Side-chain swaps in a nanobody designed against ribonuclease Z

The target was ribonuclease Z from Flavobacteriia, with a sequence that may represent a single domain: MKIDQNSKYTLLYADEENIKVFLEKLNNELDNLEKENIIVTFSDNFKRKKEDFLLFLDIAAHKKELGTSFVLVYKDIDADDYPEDFNIVPTLTEAEDILDMEAMERELGF

The starting nanobody, numbered sequentially rather than by an antibody scheme, was: QWQLVESGGGLVQAGGSLRLSCTASGFDVSSLLMGWYRQTAGNEREWVAFISKAGQPVYADSVKGRFTISRDNAKNTVYLQMNSLKPEDTAVYYCATYGIISTWLYEYWGQGTPVTVSS

All structures and binding effects described here were computed, not measured.

1. Leu33→Trp + Glu107→Arg, in CDR1 and CDR3, was predicted to weaken binding greatly. In the parent, Leu33 lay against target Leu55 and Glu107 formed a salt bridge with target Lys20. The candidate could not be placed reliably, so the cause was uncertain: the indole may have been too bulky, or arginine may have repelled the lysine.

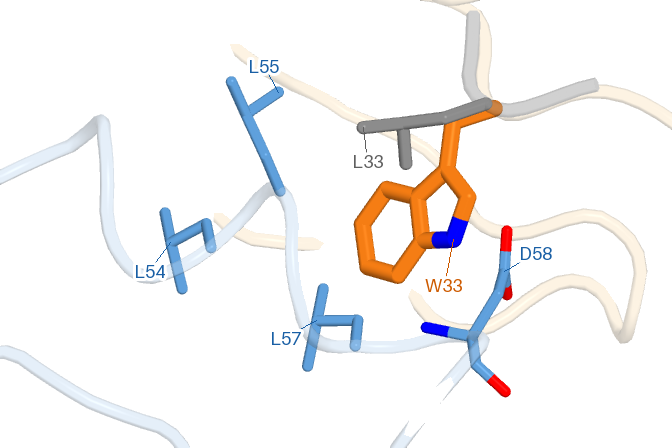
Leu33→Trp laid onto the parent's pose near target Leu54, Leu55, Leu57 and Asp58, with the old side chain gray, the new orange and the target blue. In every panel, a dashed line is a polar contact in that particular model; the discussion ignores those that don't recur across predictions.

2. Leu32→Gly + Trp104→Gly, in CDR1 and CDR3, outperformed the parent in silico and replaced it. Neither original side chain had a steady target contact, whereas Gly32 grazed target Asp58 and Gly104 grazed target Asn27 and Asn28. Shedding unused bulk may have let the loops settle better, although binder Tyr98 lost its hydrogen bond to target Lys20.

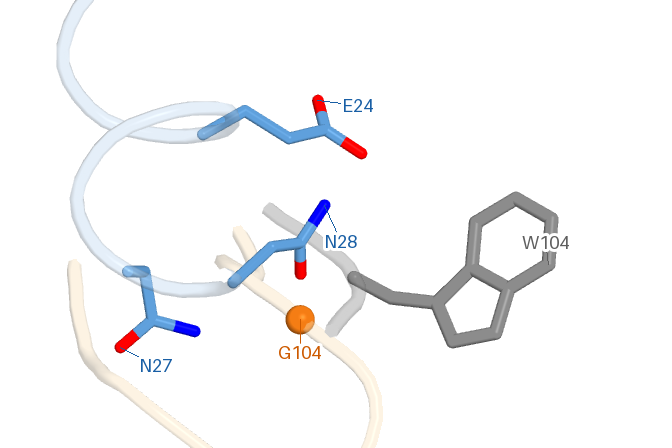
Trp104→Gly beside target Glu24, Asn27 and Asn28.

3. With Val58→Leu + Ile101→Leu, predicted affinity fell steeply. Val58 in CDR2 had rested on target Leu54, and Ile101 in CDR3 had just reached target Asn27. No dependable pose emerged for the candidate. Both swaps preserved hydrophobic character, which suggested a problem of size or shape.

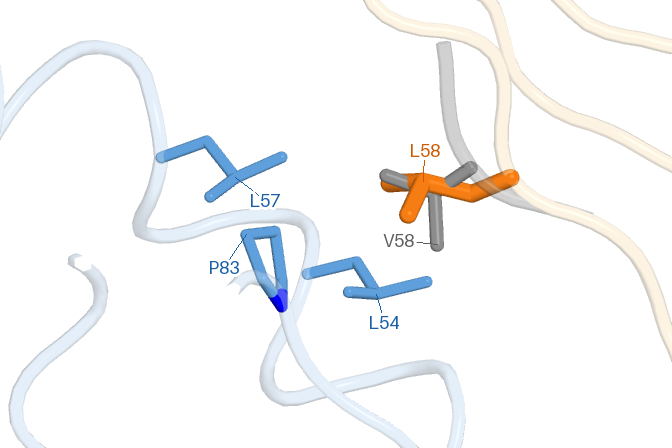
Val58→Leu near target Leu54, Leu57 and Pro83.

4. Ser52→His + Val58→Ile, both in CDR2, was inferior by the score. Where serine had only brushed target Leu57 and Asp58, histidine packed against both and hydrogen-bonded to the aspartate. Ile58 reached target Pro83 as well as Leu54. However, binder Leu33 and Lys53 lost their backbone hydrogen bonds to target Asp58, and binder Gln56 left Pro83. The larger residues apparently gained contacts at their neighbors' expense.

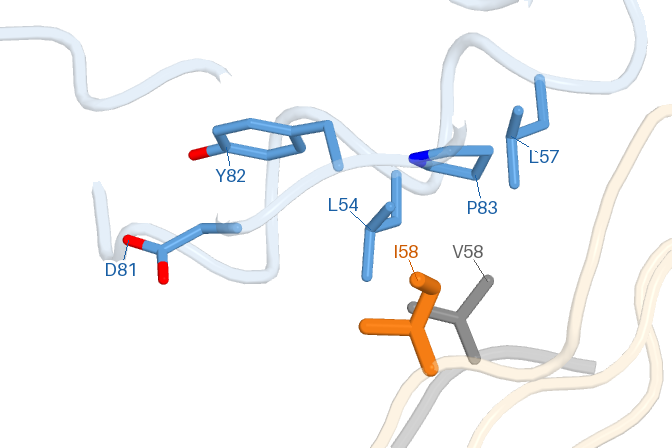
Val58→Ile among target Leu54, Leu57, Asp81, Tyr82 and Pro83.

5. Ile100→Phe + Gly104→Asp, both in CDR3, left predicted affinity about level, and the parent was retained. Phenylalanine kept the isoleucine's contact with target Asn27 but not that with Ile59, while Asp104 brought a negative charge close to target Glu24. The swaps may each have mattered little, or their effects may have cancelled.

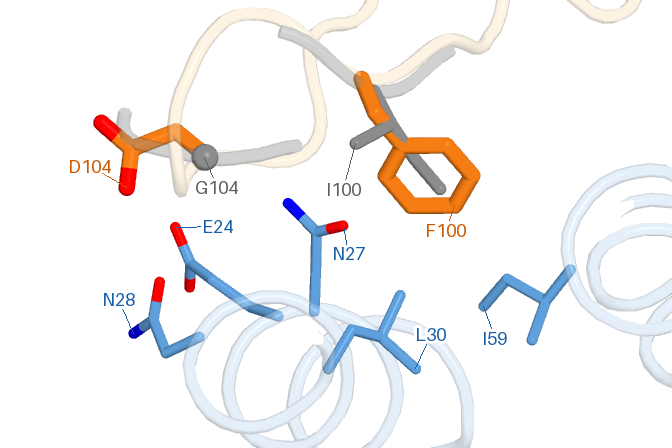
Ile100→Phe + Gly104→Asp with target Glu24, Asn27, Asn28, Leu30 and Ile59.

6. Pro57→Thr + Ile100→Phe was predicted to strengthen binding and became the parent. CDR2 position 57 had no steady target contact before or after. Phe100 now leaned on target Ile59, a suitable nonpolar partner, where isoleucine had met both Ile59 and Asn27. These contacts did not explain the gain, and removing proline's backbone constraint may have contributed.

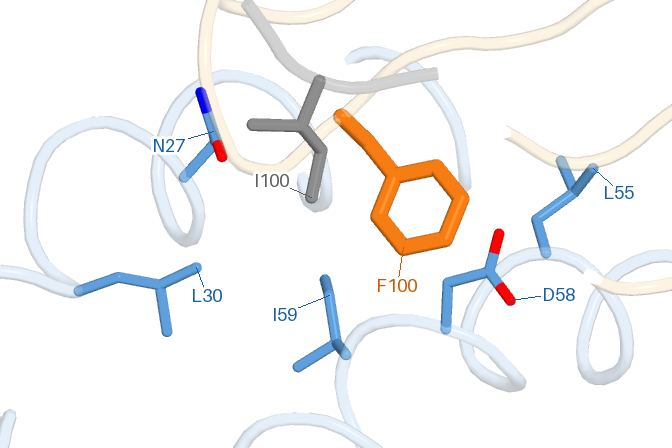
Ile100→Phe near target Asn27, Leu30, Leu55, Asp58 and Ile59.

7. Gly32→Lys + Ile101→Val underperformed badly in silico. Like glycine, Lys32 only skimmed target Asp58, forming no salt bridge despite its complementary charge. Val101 lost the backbone hydrogen bond that isoleucine made to target Asn27 in this parent. Because that bond involved the main chain, its loss suggested a shifted loop, which either swap could have caused.

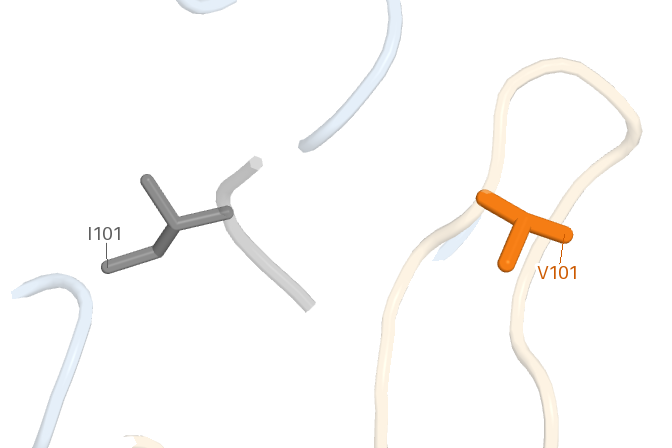
Ile101→Val with the parent laid onto the candidate's pose and no target residue near enough to draw.

8. Ser52→His + Lys53→His was far inferior by the score. Position 52 stayed against target Leu57, but His53 traded the lysine's backbone hydrogen bond to target Asp58 for glancing contact with Asp58 and Ala61. Binder Ile101 also lost its bond to target Asn27, so adjacent rings in CDR2 may have disturbed the wider fit.

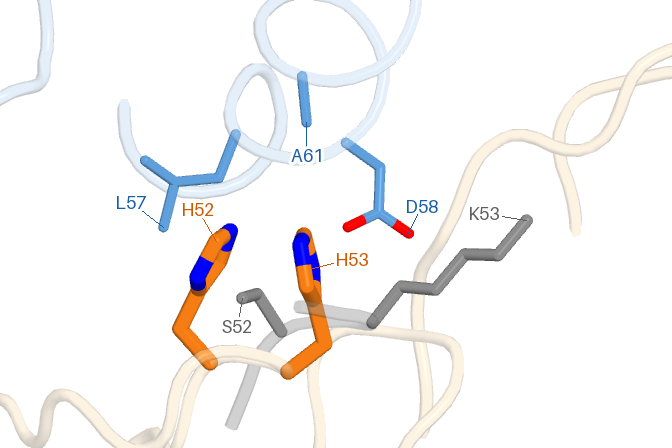
Ser52→His + Lys53→His beside target Leu57, Asp58 and Ala61.

9. Lys53→Arg + Ile101→Phe roughly matched the parent in silico and was not carried forward. Both positions kept their backbone hydrogen bonds, to target Asp58 and Asn27 respectively. Arg53 added packing against Asp58, and Phe101 spread across target Leu30, Asp58, Ile59 and His62. The larger pair was accommodated, but the extra contact brought no evident advantage.

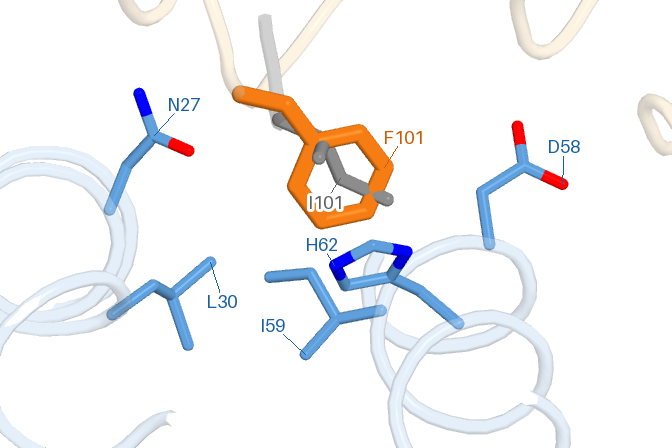
Ile101→Phe among target Asn27, Leu30, Asp58, Ile59 and His62.

10. For Leu33→Tyr + Phe100→Met, predicted affinity fell sharply. Leu33 had combined packing against target Leu55 with a backbone hydrogen bond to Asp58, and Phe100 had contacted target Ile59. The candidate's placement was unresolved. As with tryptophan earlier, an aromatic ring may have fitted poorly at position 33, although methionine could have shared the blame.

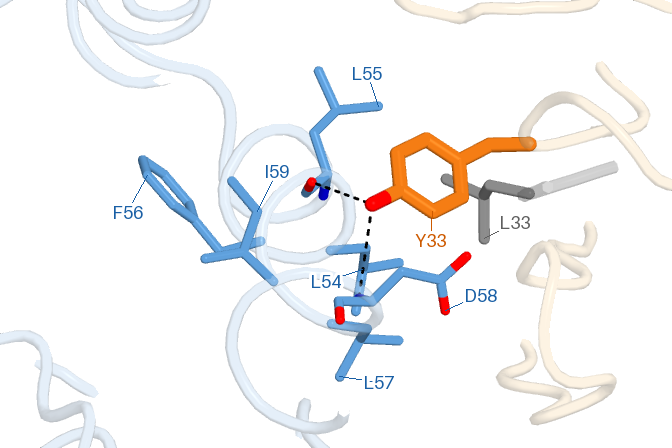
Leu33→Tyr alongside the target stretch from Leu54 to Ile59.

11. Val58→Ala + Gly99→Ile was superior by the score and was adopted as the parent. Alanine kept the valine's contact with target Leu54 but gave up Pro83, while binder Lys53 gained packing against target Asp58. CDR3 position 99 had no steady target contact in either form. The smaller residue 58 may have eased the approach of CDR2, or Ile99 may have stiffened CDR3.

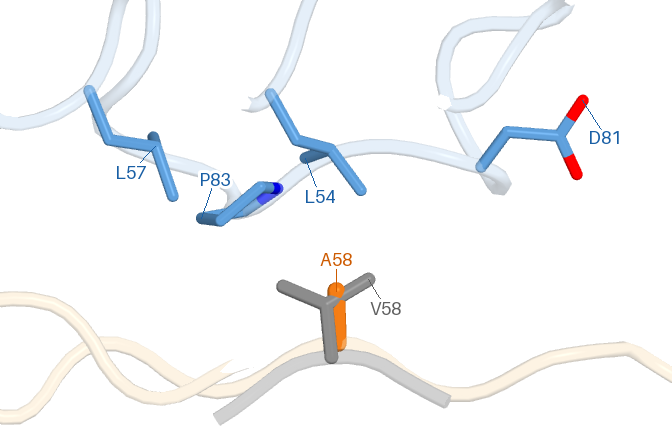
Val58→Ala near target Leu54, Leu57, Asp81 and Pro83.

12. Lys53→Ile + Glu107→Arg was predicted to weaken binding severely. Ile53 preserved the backbone hydrogen bond and packing at target Asp58, though it removed a positive charge near that acid. Arg107 lost the salt bridge to target Lys20 and found no other partner, which seemed the likelier cause. New contact between binder Leu105 and target Leu23 did not compensate.

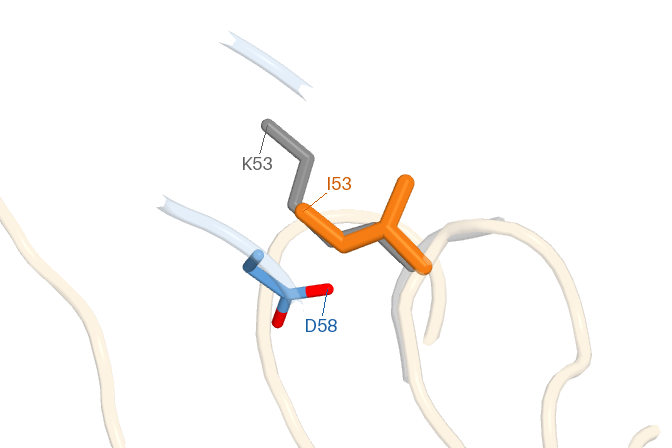
Lys53→Ile beside target Asp58.

13. Phe50→Tyr + Glu107→Ala underperformed in silico by a wide margin. The CDR2 ring at position 50 still covered target Leu54 and Leu55, and binder Leu105 again met target Leu23. Alanine removed the bridge to target Lys20 without introducing repulsion, suggesting that the bridge itself mattered. A tyrosine hydroxyl beside the leucines may also have been costly.

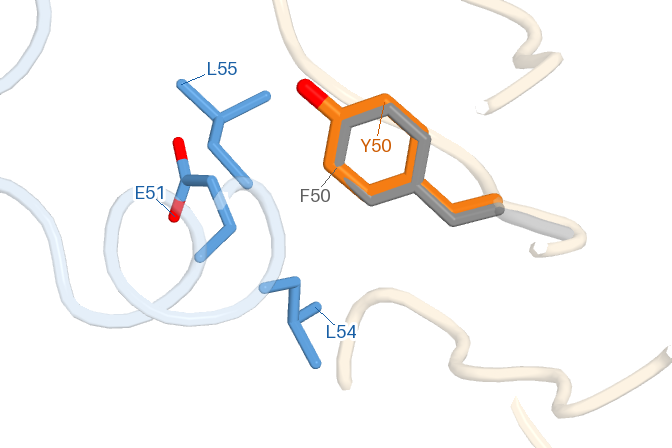
Phe50→Tyr with target Glu51, Leu54 and Leu55.

14. Leu33→Tyr + Tyr98→Leu produced a large fall in predicted affinity. Leu98 in CDR3 retained packing against target Lys20 and Leu55. Tyr33 lay against target Leu55 and Asp58 and hydrogen-bonded to their backbone, while binder Phe50 and Gln56 gained contact with target Leu57. Yet binder Glu44 lost its salt bridge to target Lys49, Phe50 left Leu55, and Phe100 left Ile59. The bulkier residue 33 may have displaced the nanobody.

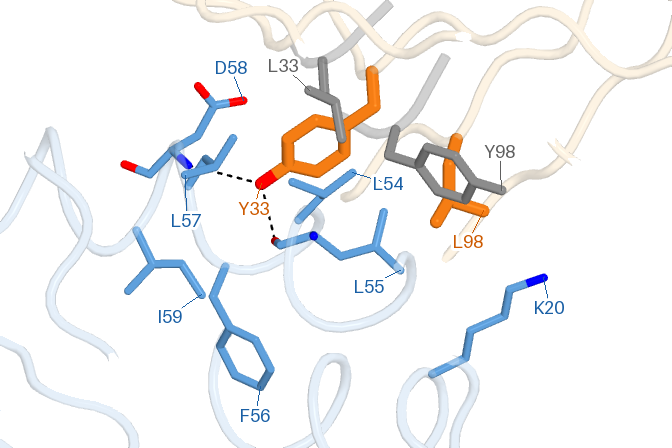
Leu33→Tyr + Tyr98→Leu with target Lys20 and Leu54 through Ile59.

15. Ser52→Thr + Ala58→Met was markedly inferior by the score. Threonine kept the serine's contact with target Leu57, and methionine extended beyond target Leu54 to Tyr82 and Pro83. Binder Tyr98 gained a hydrogen bond to target Lys20, and Glu107 added packing there. These contacts did not account for the decline, although it echoed earlier candidates that enlarged positions 52 or 58.

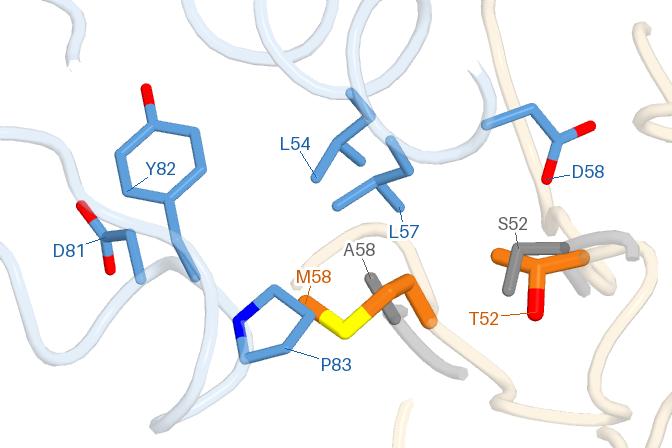
Ser52→Thr + Ala58→Met near target Leu54, Leu57, Asp58, Tyr82 and Pro83.

16. Ser52→Gln + Thr57→Val was predicted to weaken binding greatly. Gln52 remained against target Leu57 and added a hydrogen bond to its backbone. Val57 lost the threonine's faint contact with target Pro83, and binder Gln56 also came away from that proline. The longer residue 52 or the loss of the threonine hydroxyl may have repositioned CDR2.

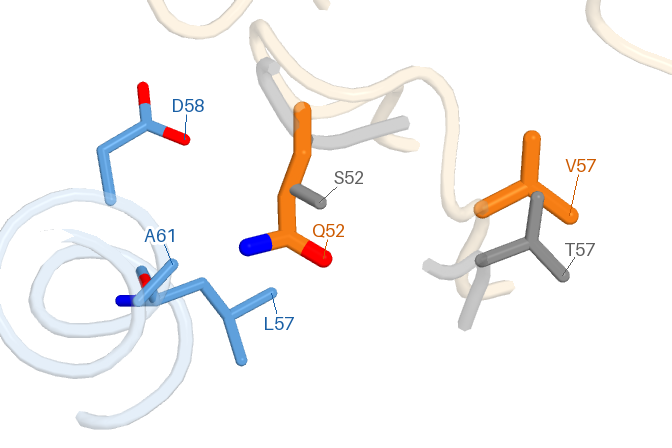
Ser52→Gln + Thr57→Val near target Leu57, Asp58 and Ala61.

Candidate 11 was the best overall, with a confidently modelled interface, and far outperformed the starting nanobody in silico. It carried Leu32→Gly + Pro57→Thr + Val58→Ala + Gly99→Ile + Ile100→Phe + Trp104→Gly, giving the sequence: QWQLVESGGGLVQAGGSLRLSCTASGFDVSSGLMGWYRQTAGNEREWVAFISKAGQTAYADSVKGRFTISRDNAKNTVYLQMNSLKPEDTAVYYCATYIFISTGLYEYWGQGTPVTVSS

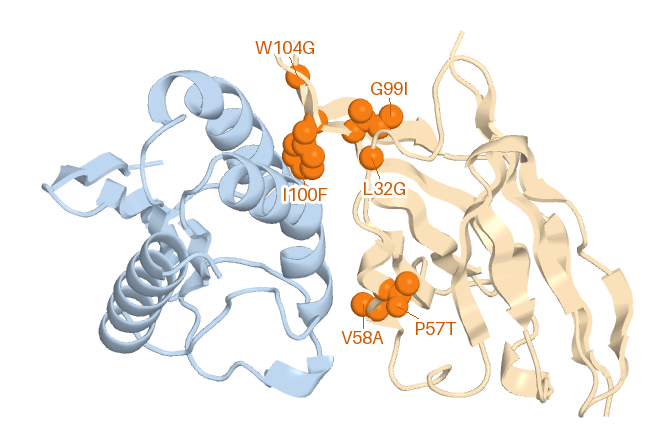
The whole final complex, with the target pale blue, the binder pale orange and side chains that differ from the start as orange spheres.

The predictions favored a binder that covered the target's helical Leu54 and Leu55 with nonpolar side chains, supplied by Leu33, Trp47, Phe50, Ala58 and Tyr98, and extended Phe100 toward target Leu23, Asn27 and Ile59. Acidic binder residues Glu44, Asp61 and Glu107 paired with target Lys49, Lys50 and Lys20, respectively, and Gln56 hydrogen-bonded to target Asp85. Backbone hydrogen bonds tied binder positions 33 and 53 to target Asp58, 101 and 104 to Asn27, and 105 to Glu24.

Because swaps came in pairs, preferences at single positions remained inferences. The predictions favored small residues at binder positions 32, 52, 58 and 104, leucine at 33, a basic residue at 53 and glutamate at 107. They disfavored aromatic rings at 33, enlargement of 52 or 58, loss of the acid facing target Lys20, and added contacts that cost the backbone hydrogen bonds to target Asp58.